The target was a protein from Bacilli annotated as a polyketide cyclase/dehydrase and lipid transport protein, possibly represented here by a single domain. Its site combined loops, strands and a helical face, and the binder was an antibody Fv, numbered sequentially along each chain. All structures and reported effects on binding came from computation, not experiment.

Target sequence: MKFSFELKTDATLEQVWGLYEDVNKWFSWESDLEDISLESEFKTGTHGTMKLVGRPQVTFVLESVTTNKEFTNKTIIPSIGEIYFSHEISKIDDKTLVKHSVEFVPLNRKAISEDLGLVSQVFSSVPKSVFSLLEVANG

Starting design: VH: QVQLVQSGAEVKKPGASVKVSCETSGYSITDKAISWVRQAPGHGLEWMGWILARNGRTNYAQKLQGRVTMTTDTSTSTAYMELRSLRSDDTAVYYCARTESGEKMKVYWGQGTLVTVSS VL: DIQMTQSPSSVSASVGDRVTITCRASQGSILDLAWFQHKPGKAPKLLIYAATSLGSGVPSRFSGSGSGTDFTLTISSLQPEDFATYYCQQRYGSRATFGQGTRLEIK

Predicted structure:
Amino acid sequence: MKFSFELKTDATLEQVWGLYEDVNKWFSWESDLEDISLESEFKTGTHGTMKLVGRPQVTFVLESVTTNKEFTNKTIIPSIGEIYFSHEISKIDDKTLVKHSVEFVPLNRKAISEDLGLVSQVFSSVPKSVFSLLEVANG
Amino acid sequence: QVQLVQSGAEVKKPGASVKVSCETSGYSITDKAISWVRQAPGHGLEWMGWILARNGRTNYAQKLQGRVTMTTDTSTSTAYMELRSLRSDDTAVYYCARTESGEKMKVYWGQGTLVTVSS
Amino acid sequence: DIQMTQSPSSVSASVGDRVTITCRASQGSILDLAWFQHKPGKAPKLLIYAATSLGSGVPSRFSGSGSGTDFTLTISSLQPEDFATYYCQQRYGSRATFGQGTRLEIK
């Protein structure tokens, strides 16, 4: 089950990517962020921790990182399933398209309509974070 | 270590306002949100809201929306909770709290501030 | 807003007893369910977060279970210091709600 939000910007791919690859800059566009750390460089396979206000601290892995194109982090919720946070950037005409997505993969079952509450709650801050990201990227 | 020290007890009349302070130490006030919780005599705990000092973002309990304002002063490492248009049922002990992050999850609490609203 | 209903309202028990307290949400898919211990004149203490994880310095006789709308706090062998009022708290998005509390008294 996947929710997505996308927005076009005059910022370049490199301007947006610069805000992704340095997790210390996430405080500037993730409005609910209390804490973030990586165990090593911003690359595929790196583990990290993140804390948002009103949510438990989570560990995550950078499932994939492709410079100037996308990165995805995965969090495991024990006994419940996995959540993938995708961040994609691409050129559309003379602008940059930025797309953030949340995907929930339930443990040992198919997604059902009851999962909408969980996914919508996890996704609820994403559109505002995209707007904030683009403000900082243009600024 | 982390400490949260609150202002002293207050007595107020109905219709007045109260502003409770919570002075933090042992960390940077911009690092973590401050939550406010109250307990009226003979009642359970009630969550009031939180503030994240880094960007001034707040979130308030629905029933308190419009009557509560949470602020911070980063130069004094102090959080404030102001409750306006006080009623007798606002008589309570008010707590500030901060959640630790990391694998050893803990909540740090202020000592509580008794606010009495009486005519 | 999500309402949290605890059961029972009070329980009398002896040292060494196994005690269970339940908490039910008015709506499903609670992401973060916490349990707090509160003694008169003291600040509340976090026992359990994320439904099942022990808080820092919390004895292993405390455990949490449940998911969705139904959650349980268990004390496997009651100690003298465990007599208190216990609250569940849901944290749904950026808002939170406490249950009404359960008073645990010495028999």

In the starting model, VH met the target around Ser31 to Asp35, Lys51 and Val53, while VL reached target Pro56, Leu118 and Gln121. Each step was made on, and compared with, the best design so far, called the template.

## Step 1: VH 54 and 101

The variant with lysine in place of VH Arg54 and asparagine in place of VH Ser101 was predicted to bind less tightly than the template. Arg54 had packed against target Phe27 and hydrogen-bonded to the Leu33 backbone, while Ser101 had rested on target Lys51. The variant could not be placed reliably, so the contacts offered no explanation.

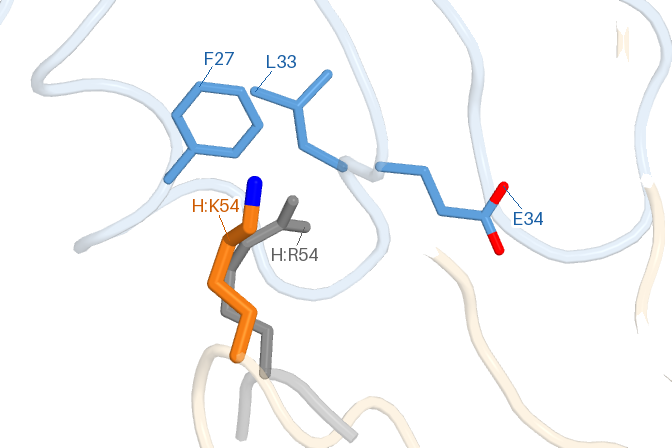
Lysine in place of VH Arg54, with the old side chain gray, the new one orange, and target Phe27, Leu33 and Glu34 blue. Dashes in these pictures mark polar contacts in a single prediction; the description keeps to bonds found in a majority of the models.

## Step 2: VH 99 and 102, VL 91

With serine in place of VH Thr99, tyrosine in place of VH Gly102 and tryptophan in place of VL Arg91, the modelled interface became far stronger. Arg91 had only grazed target Gly54, whereas Trp91 packed on Val53 and Gly54 and bonded to Gln121 through its own backbone. Tyr102 lay against target Gln57, and Ser99 remained marginal.

The pose shifted, giving VL Asp32 a salt bridge to target Arg55 while VH Arg57 lost its bridge to target Asp32. A broad ring plausibly suited the nonpolar loop surface better than a charge, although its contribution was not isolated. This design became the template.

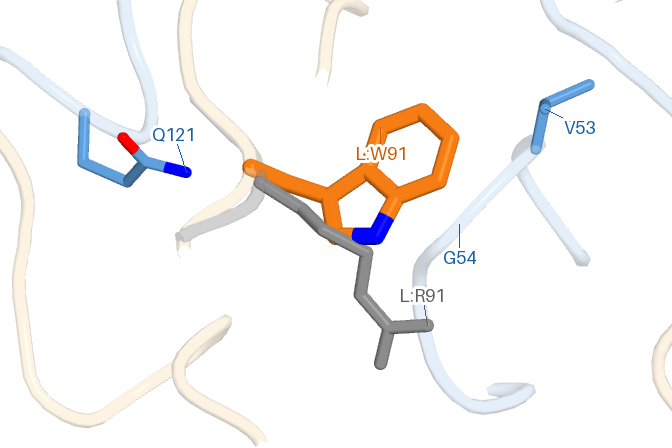
Tryptophan in place of VL Arg91 beside target Val53, Gly54 and Gln121, with the old binder laid onto the new pose.

## Step 3: VH 54, VL 31

Leucine in place of VH Arg54, together with lysine in place of VL Leu31, made for a far worse predicted binder. Leu54 preserved the packing on target Phe27. Lys31 kept target Ile77 and reached Ile80 and the Pro78 backbone, but gave up Leu118. Placing a charge among these aliphatic side chains may have been costly.

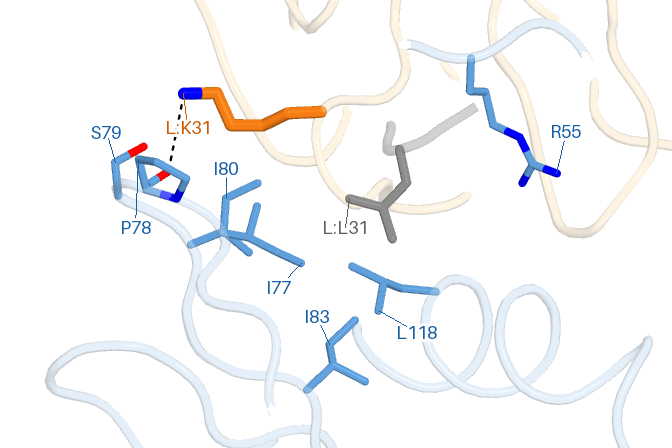
Lysine in place of VL Leu31, with target residues including Ile77, Pro78, Ile80 and Leu118.

## Step 4: VL 91 and 94

For aspartate in place of VL Trp91 and arginine in place of VL Ser94, the computed result was a large loss in binding. The substitutions removed the ring covering target Val53 and Gly54 and the hydroxyl bonded to target Asp32. No dependable pose emerged, so the cause remained uncertain.

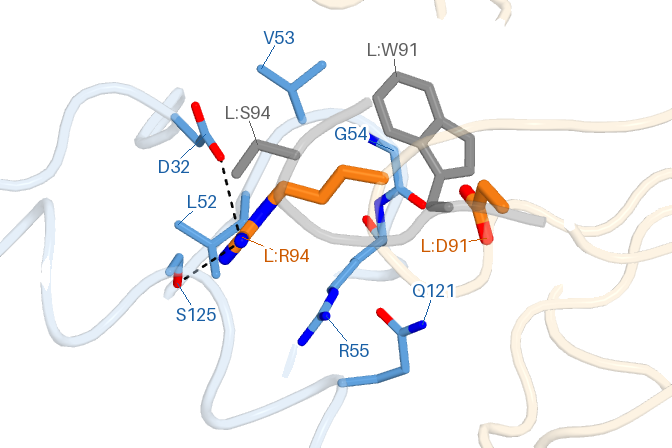
Aspartate in place of VL Trp91 and arginine in place of VL Ser94, with target residues including Asp32, Val53, Gly54 and Gln121.

## Step 5: VH 54, VL 30

Applied to the template, asparagine in place of VH Arg54 and methionine in place of VL Ile30 were predicted to be roughly neutral. Asn54 traded packing on target Phe27 for a hydrogen bond to the Leu33 backbone, and Met30 met target Ile80 as isoleucine had. The exchanges apparently balanced, and the template was kept.

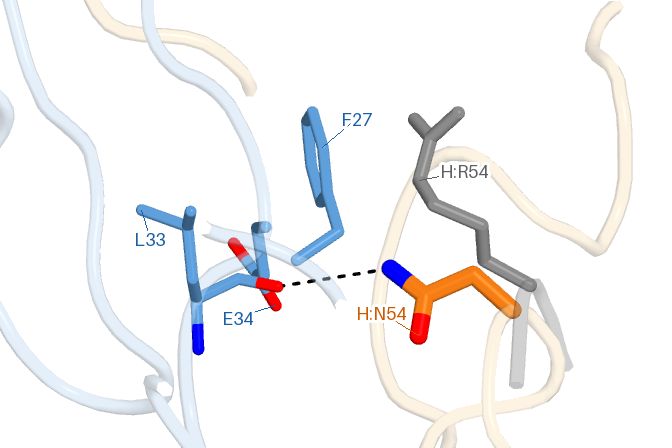
Asparagine in place of VH Arg54, with target Phe27, Leu33 and Glu34.

## Step 6: VH 28 and 59

The variant with asparagine in place of VH Ser28 and glutamate in place of VH Asn59 was expected to bind more tightly. Position 28 made no stable contact in either form, and Glu59, like Asn59, only brushed target Lys128. Nearby, VH Arg54 regained its bond to the target Leu33 backbone, and VH Arg57 bonded to target Ser31 while approaching Lys128.

The acid may have eased repulsion between Arg57 and Lys128, but direct contacts did not explain the gain. Both substitutions were carried forward.

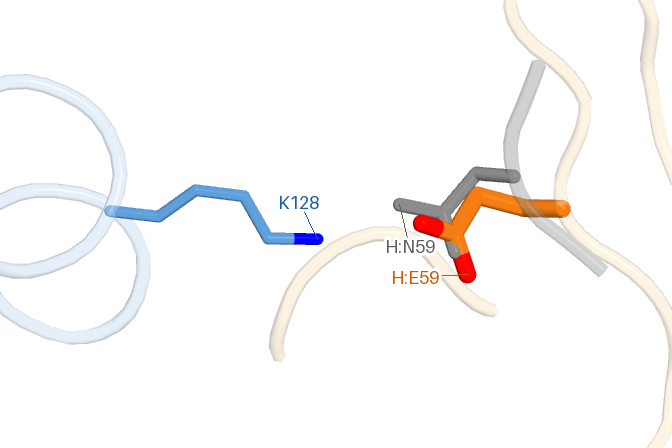
Glutamate in place of VH Asn59, with target Lys128.

## Step 7: VH 33, VL 29 and 32

With threonine in place of VH Ala33, lysine in place of VL Ser29 and glycine in place of VL Asp32, the predicted interface became much weaker. Ala33 had lain against target Val53, Ser29 against Leu118, and VL Asp32 had engaged Arg55 and Gln121. Glycine could not supply that salt bridge, but without a trustworthy pose the loss could not be apportioned.

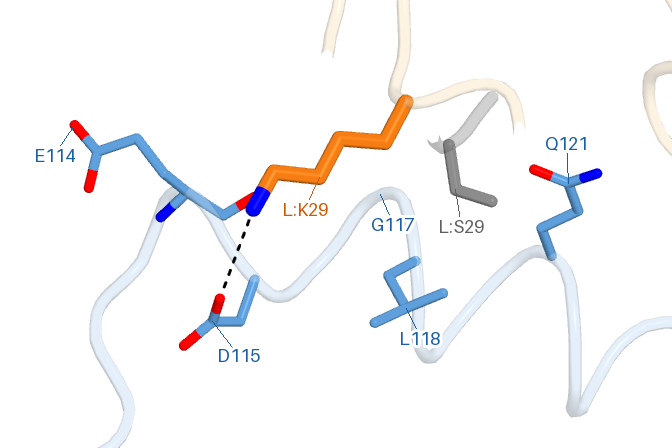
Lysine in place of VL Ser29, with target residues including Glu114, Leu118 and Gln121.

## Step 8: VH 50 and 57

Isoleucine in place of VH Trp50 and serine in place of VH Arg57 gave a much poorer binder in the model. Ile50 retained target Val53 but no longer reached Asp32. Ser57 scarcely met target Ser31, which arginine had both packed against and hydrogen-bonded. The shorter side chains probably left this loop poorly covered, outweighing any relief of repulsion from target Lys128.

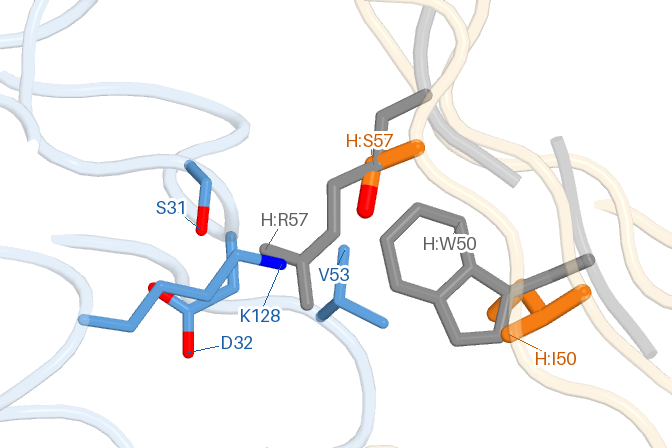
Isoleucine in place of VH Trp50 and serine in place of VH Arg57, with target Ser31, Asp32, Val53 and Lys128.

## Step 9: VL 29 and 93

For glycine in place of VL Ser29 and tyrosine in place of VL Gly93, the prediction was a loss relative to the template. Tyr93 kept the backbone bond to target Gln121, packed on Gln121 and Ser124, and bonded to Ser120. Position 29 exchanged packing on target Leu118 for a backbone bond to Gln121, while VL Leu31 left Ile77 and Leu118. The new polar contacts seemingly did not repay the lost hydrophobic ones.

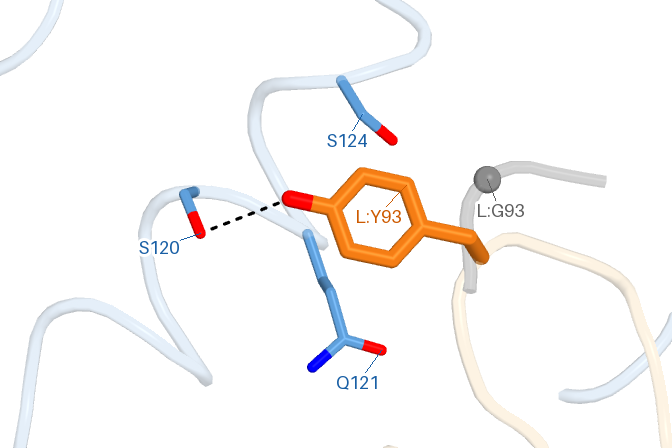
Tyrosine in place of VL Gly93, with target Ser120, Gln121 and Ser124.

## Step 10: VH 32, VL 31

Glutamate in place of VH Lys32 and tryptophan in place of VL Leu31 strongly disfavored modelled binding. Glu32 still packed on target Glu34, but now set like charges together. Trp31 held target Ile77 and reached Ile83 while losing Leu118, as lysine had. Repulsion, a poorly fitting ring, or both could have been responsible.

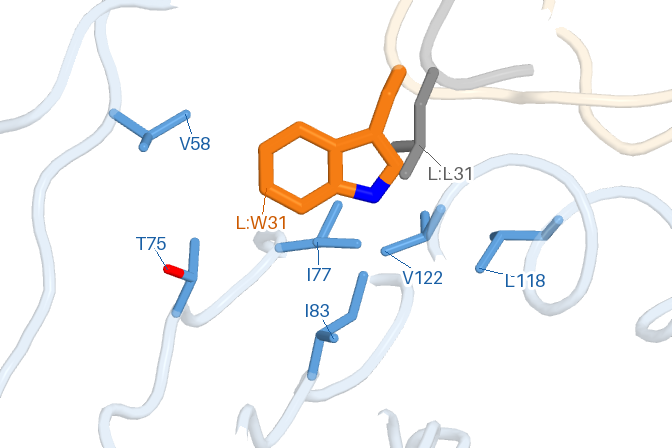
Tryptophan in place of VL Leu31, with target residues including Ile77, Ile83 and Leu118.

## Step 11: VH 54 and 59

The variant with glycine in place of VH Arg54 and tyrosine in place of VH Glu59 was predicted to bind far less tightly. Tyr59 packed against and hydrogen-bonded to target Lys128, a closer contact than glutamate had made, but it lacked the complementary charge. Gly54 abandoned target Phe27 and Leu33, and VH Arg57 lost its bond to Ser31. The loosened hold on this stretch probably dominated.

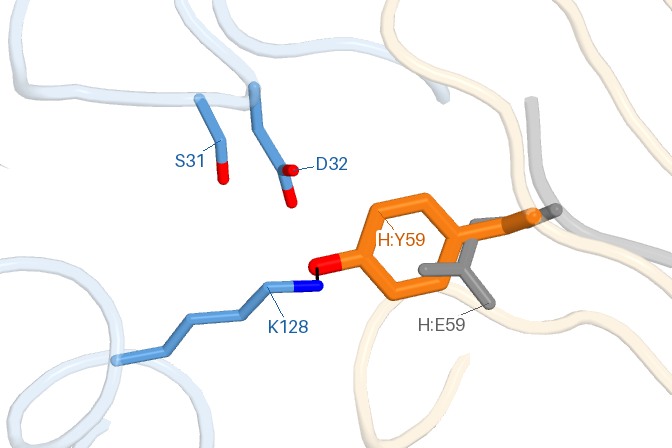
Tyrosine in place of VH Glu59, with target Ser31, Asp32 and Lys128.

## Step 12: VH 102, VL 94

With glutamine in place of VH Tyr102 and tyrosine in place of VL Ser94, the computed interface became stronger. Tyr102 had by now only skimmed target Gln57, and Gln102 made no lasting contact. Ser94 had been similarly marginal, but Tyr94 packed on target Asp32, Ser125 and Lys128 and bonded to the Ser125 backbone. VL Ser29 and Gln90 also gained bonds to target Gln121.

The ring spanning loop and helix was the likelier source of the gain, though it was not tested alone. This design became the template.

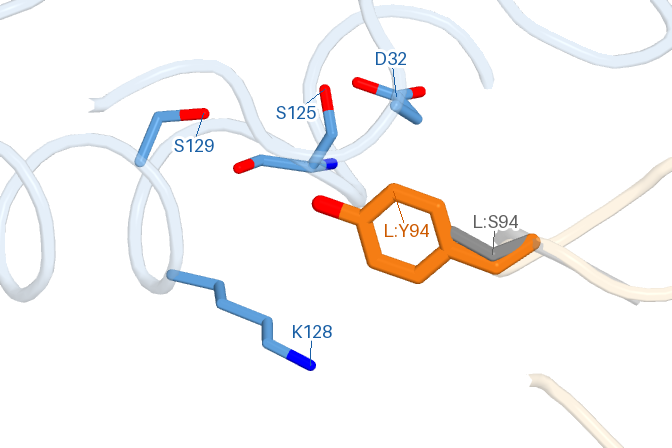
Tyrosine in place of VL Ser94, with target Asp32, Ser125, Lys128 and Ser129.

## Step 13: VH 101, VL 91

Aspartate in place of VH Ser101 and arginine in place of VL Trp91 made for a far worse predicted binder. Ser101 had packed on target Lys51 and Gln57 and bonded to the Gln57 backbone, whereas Asp101 held no contact despite the neighboring lysine. Arg91 merely brushed target Gly54 and Arg55. The result was consistent with a need for the ring, although both positions had lost their grip.

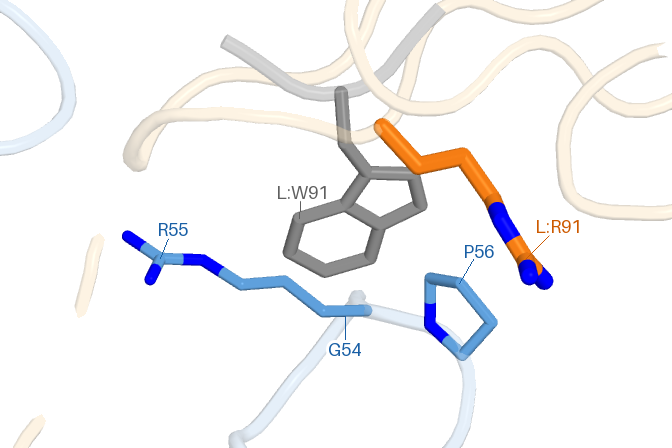
Arginine in place of VL Trp91 beside target Gly54, Arg55 and Pro56, with the old binder laid onto the new pose.

## Step 14: VH 54, VL 50

For glycine in place of VH Arg54 and glutamine in place of VL Ala50, the modelled result was a large loss in binding. Gln50 packed on target Pro56, which alanine had hardly reached. Gly54 forfeited Phe27 and the backbone bonds to target Leu33 and Glu34, and VH Ser101 lost Lys51 and Gln57. This second decline with glycine suggested that position 54 needed a side chain.

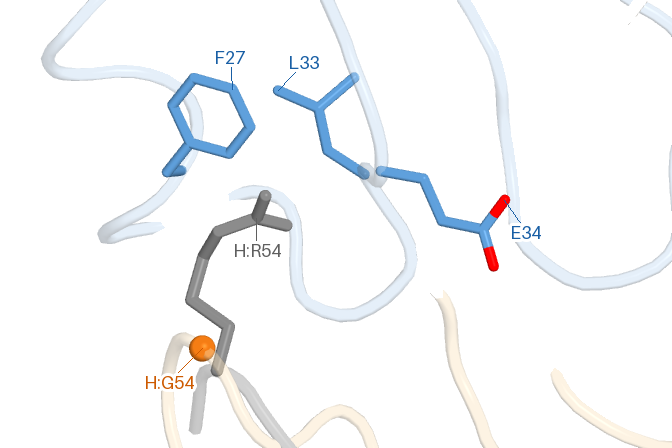
Glycine in place of VH Arg54, with target Phe27, Leu33 and Glu34.

## Step 15: VH 52, VL 91

Tyrosine in place of VH Leu52 and arginine in place of VL Trp91 were predicted to disfavor binding strongly. Leu52 had rested on target Asp32, whereas Tyr52 packed on Leu33, Glu34 and Val53 and bonded to the Leu33 backbone. The pose shifted, VH Arg54 lost its bonds to the target backbone, and Arg91 again made only glancing contact. New salt bridges from VH Lys32 and Arg57 apparently could not compensate.

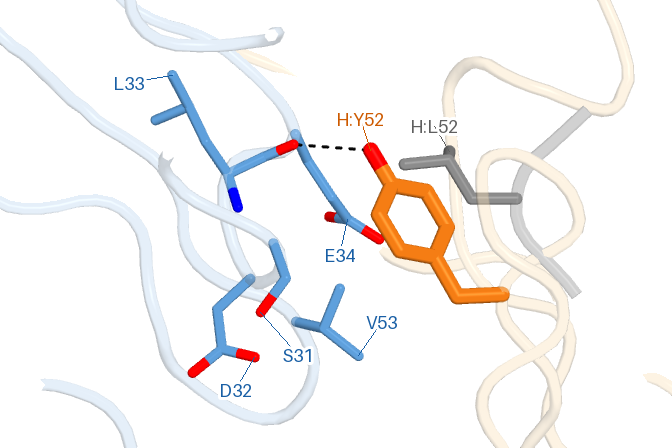
Tyrosine in place of VH Leu52, with target Ser31, Asp32, Leu33, Glu34 and Val53.

## What the predictions favored

The best design came from step 12, with a confidently modelled interface and far better predicted binding than the start. It carried VH Asn28, Glu59, Ser99 and Gln102, and VL Trp91 and Tyr94.

Final design: VH: QVQLVQSGAEVKKPGASVKVSCETSGYNITDKAISWVRQAPGHGLEWMGWILARNGRTEYAQKLQGRVTMTTDTSTSTAYMELRSLRSDDTAVYYCARSESQEKMKVYWGQGTLVTVSS VL: DIQMTQSPSSVSASVGDRVTITCRASQGSILDLAWFQHKPGKAPKLLIYAATSLGSGVPSRFSGSGSGTDFTLTISSLQPEDFATYYCQQWYGYRATFGQGTRLEIK

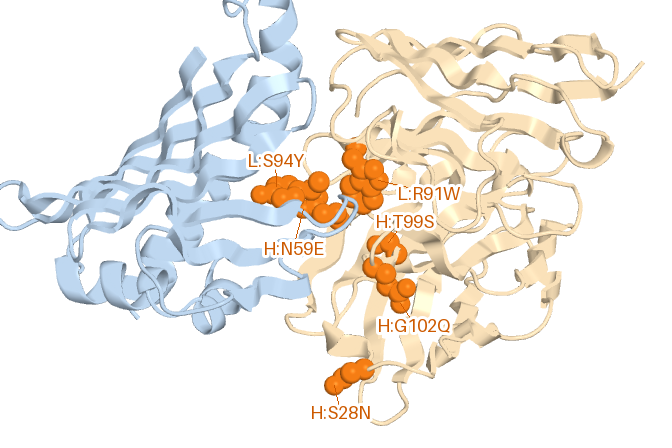
The final complex, with the target pale blue, the binder pale orange, and side chains that differ from the start as orange spheres.

Because substitutions always came in groups, preferences at single positions remained inferences. The predictions favored aromatic rings at VL 91, over target Val53 and Gly54, and at VL 94, between target Asp32 and the helix. They also favored leucine at VL 31 against target Ile77 and Leu118, and an acid at VL 32 beside Arg55, with several VL groups hydrogen-bonding to Gln121.

In VH, the models favored Trp50, Leu52 and Arg57 around target Ser31 and Asp32, small polar residues at 99 and 101 near Lys51, and glutamate at 59, which formed a salt bridge with Lys128 in the final model. Position 54 appeared to suit arginine or asparagine, both able to bond to the target backbone.

The changes to avoid, on these predictions, were a charge at VL 91, lysine or tryptophan at VL 31, an acid at VH 32 facing target Glu34, glycine at VH 54, and shortening VH 50 and 57 together. Added contacts were generally not favored when established ones were lost in exchange.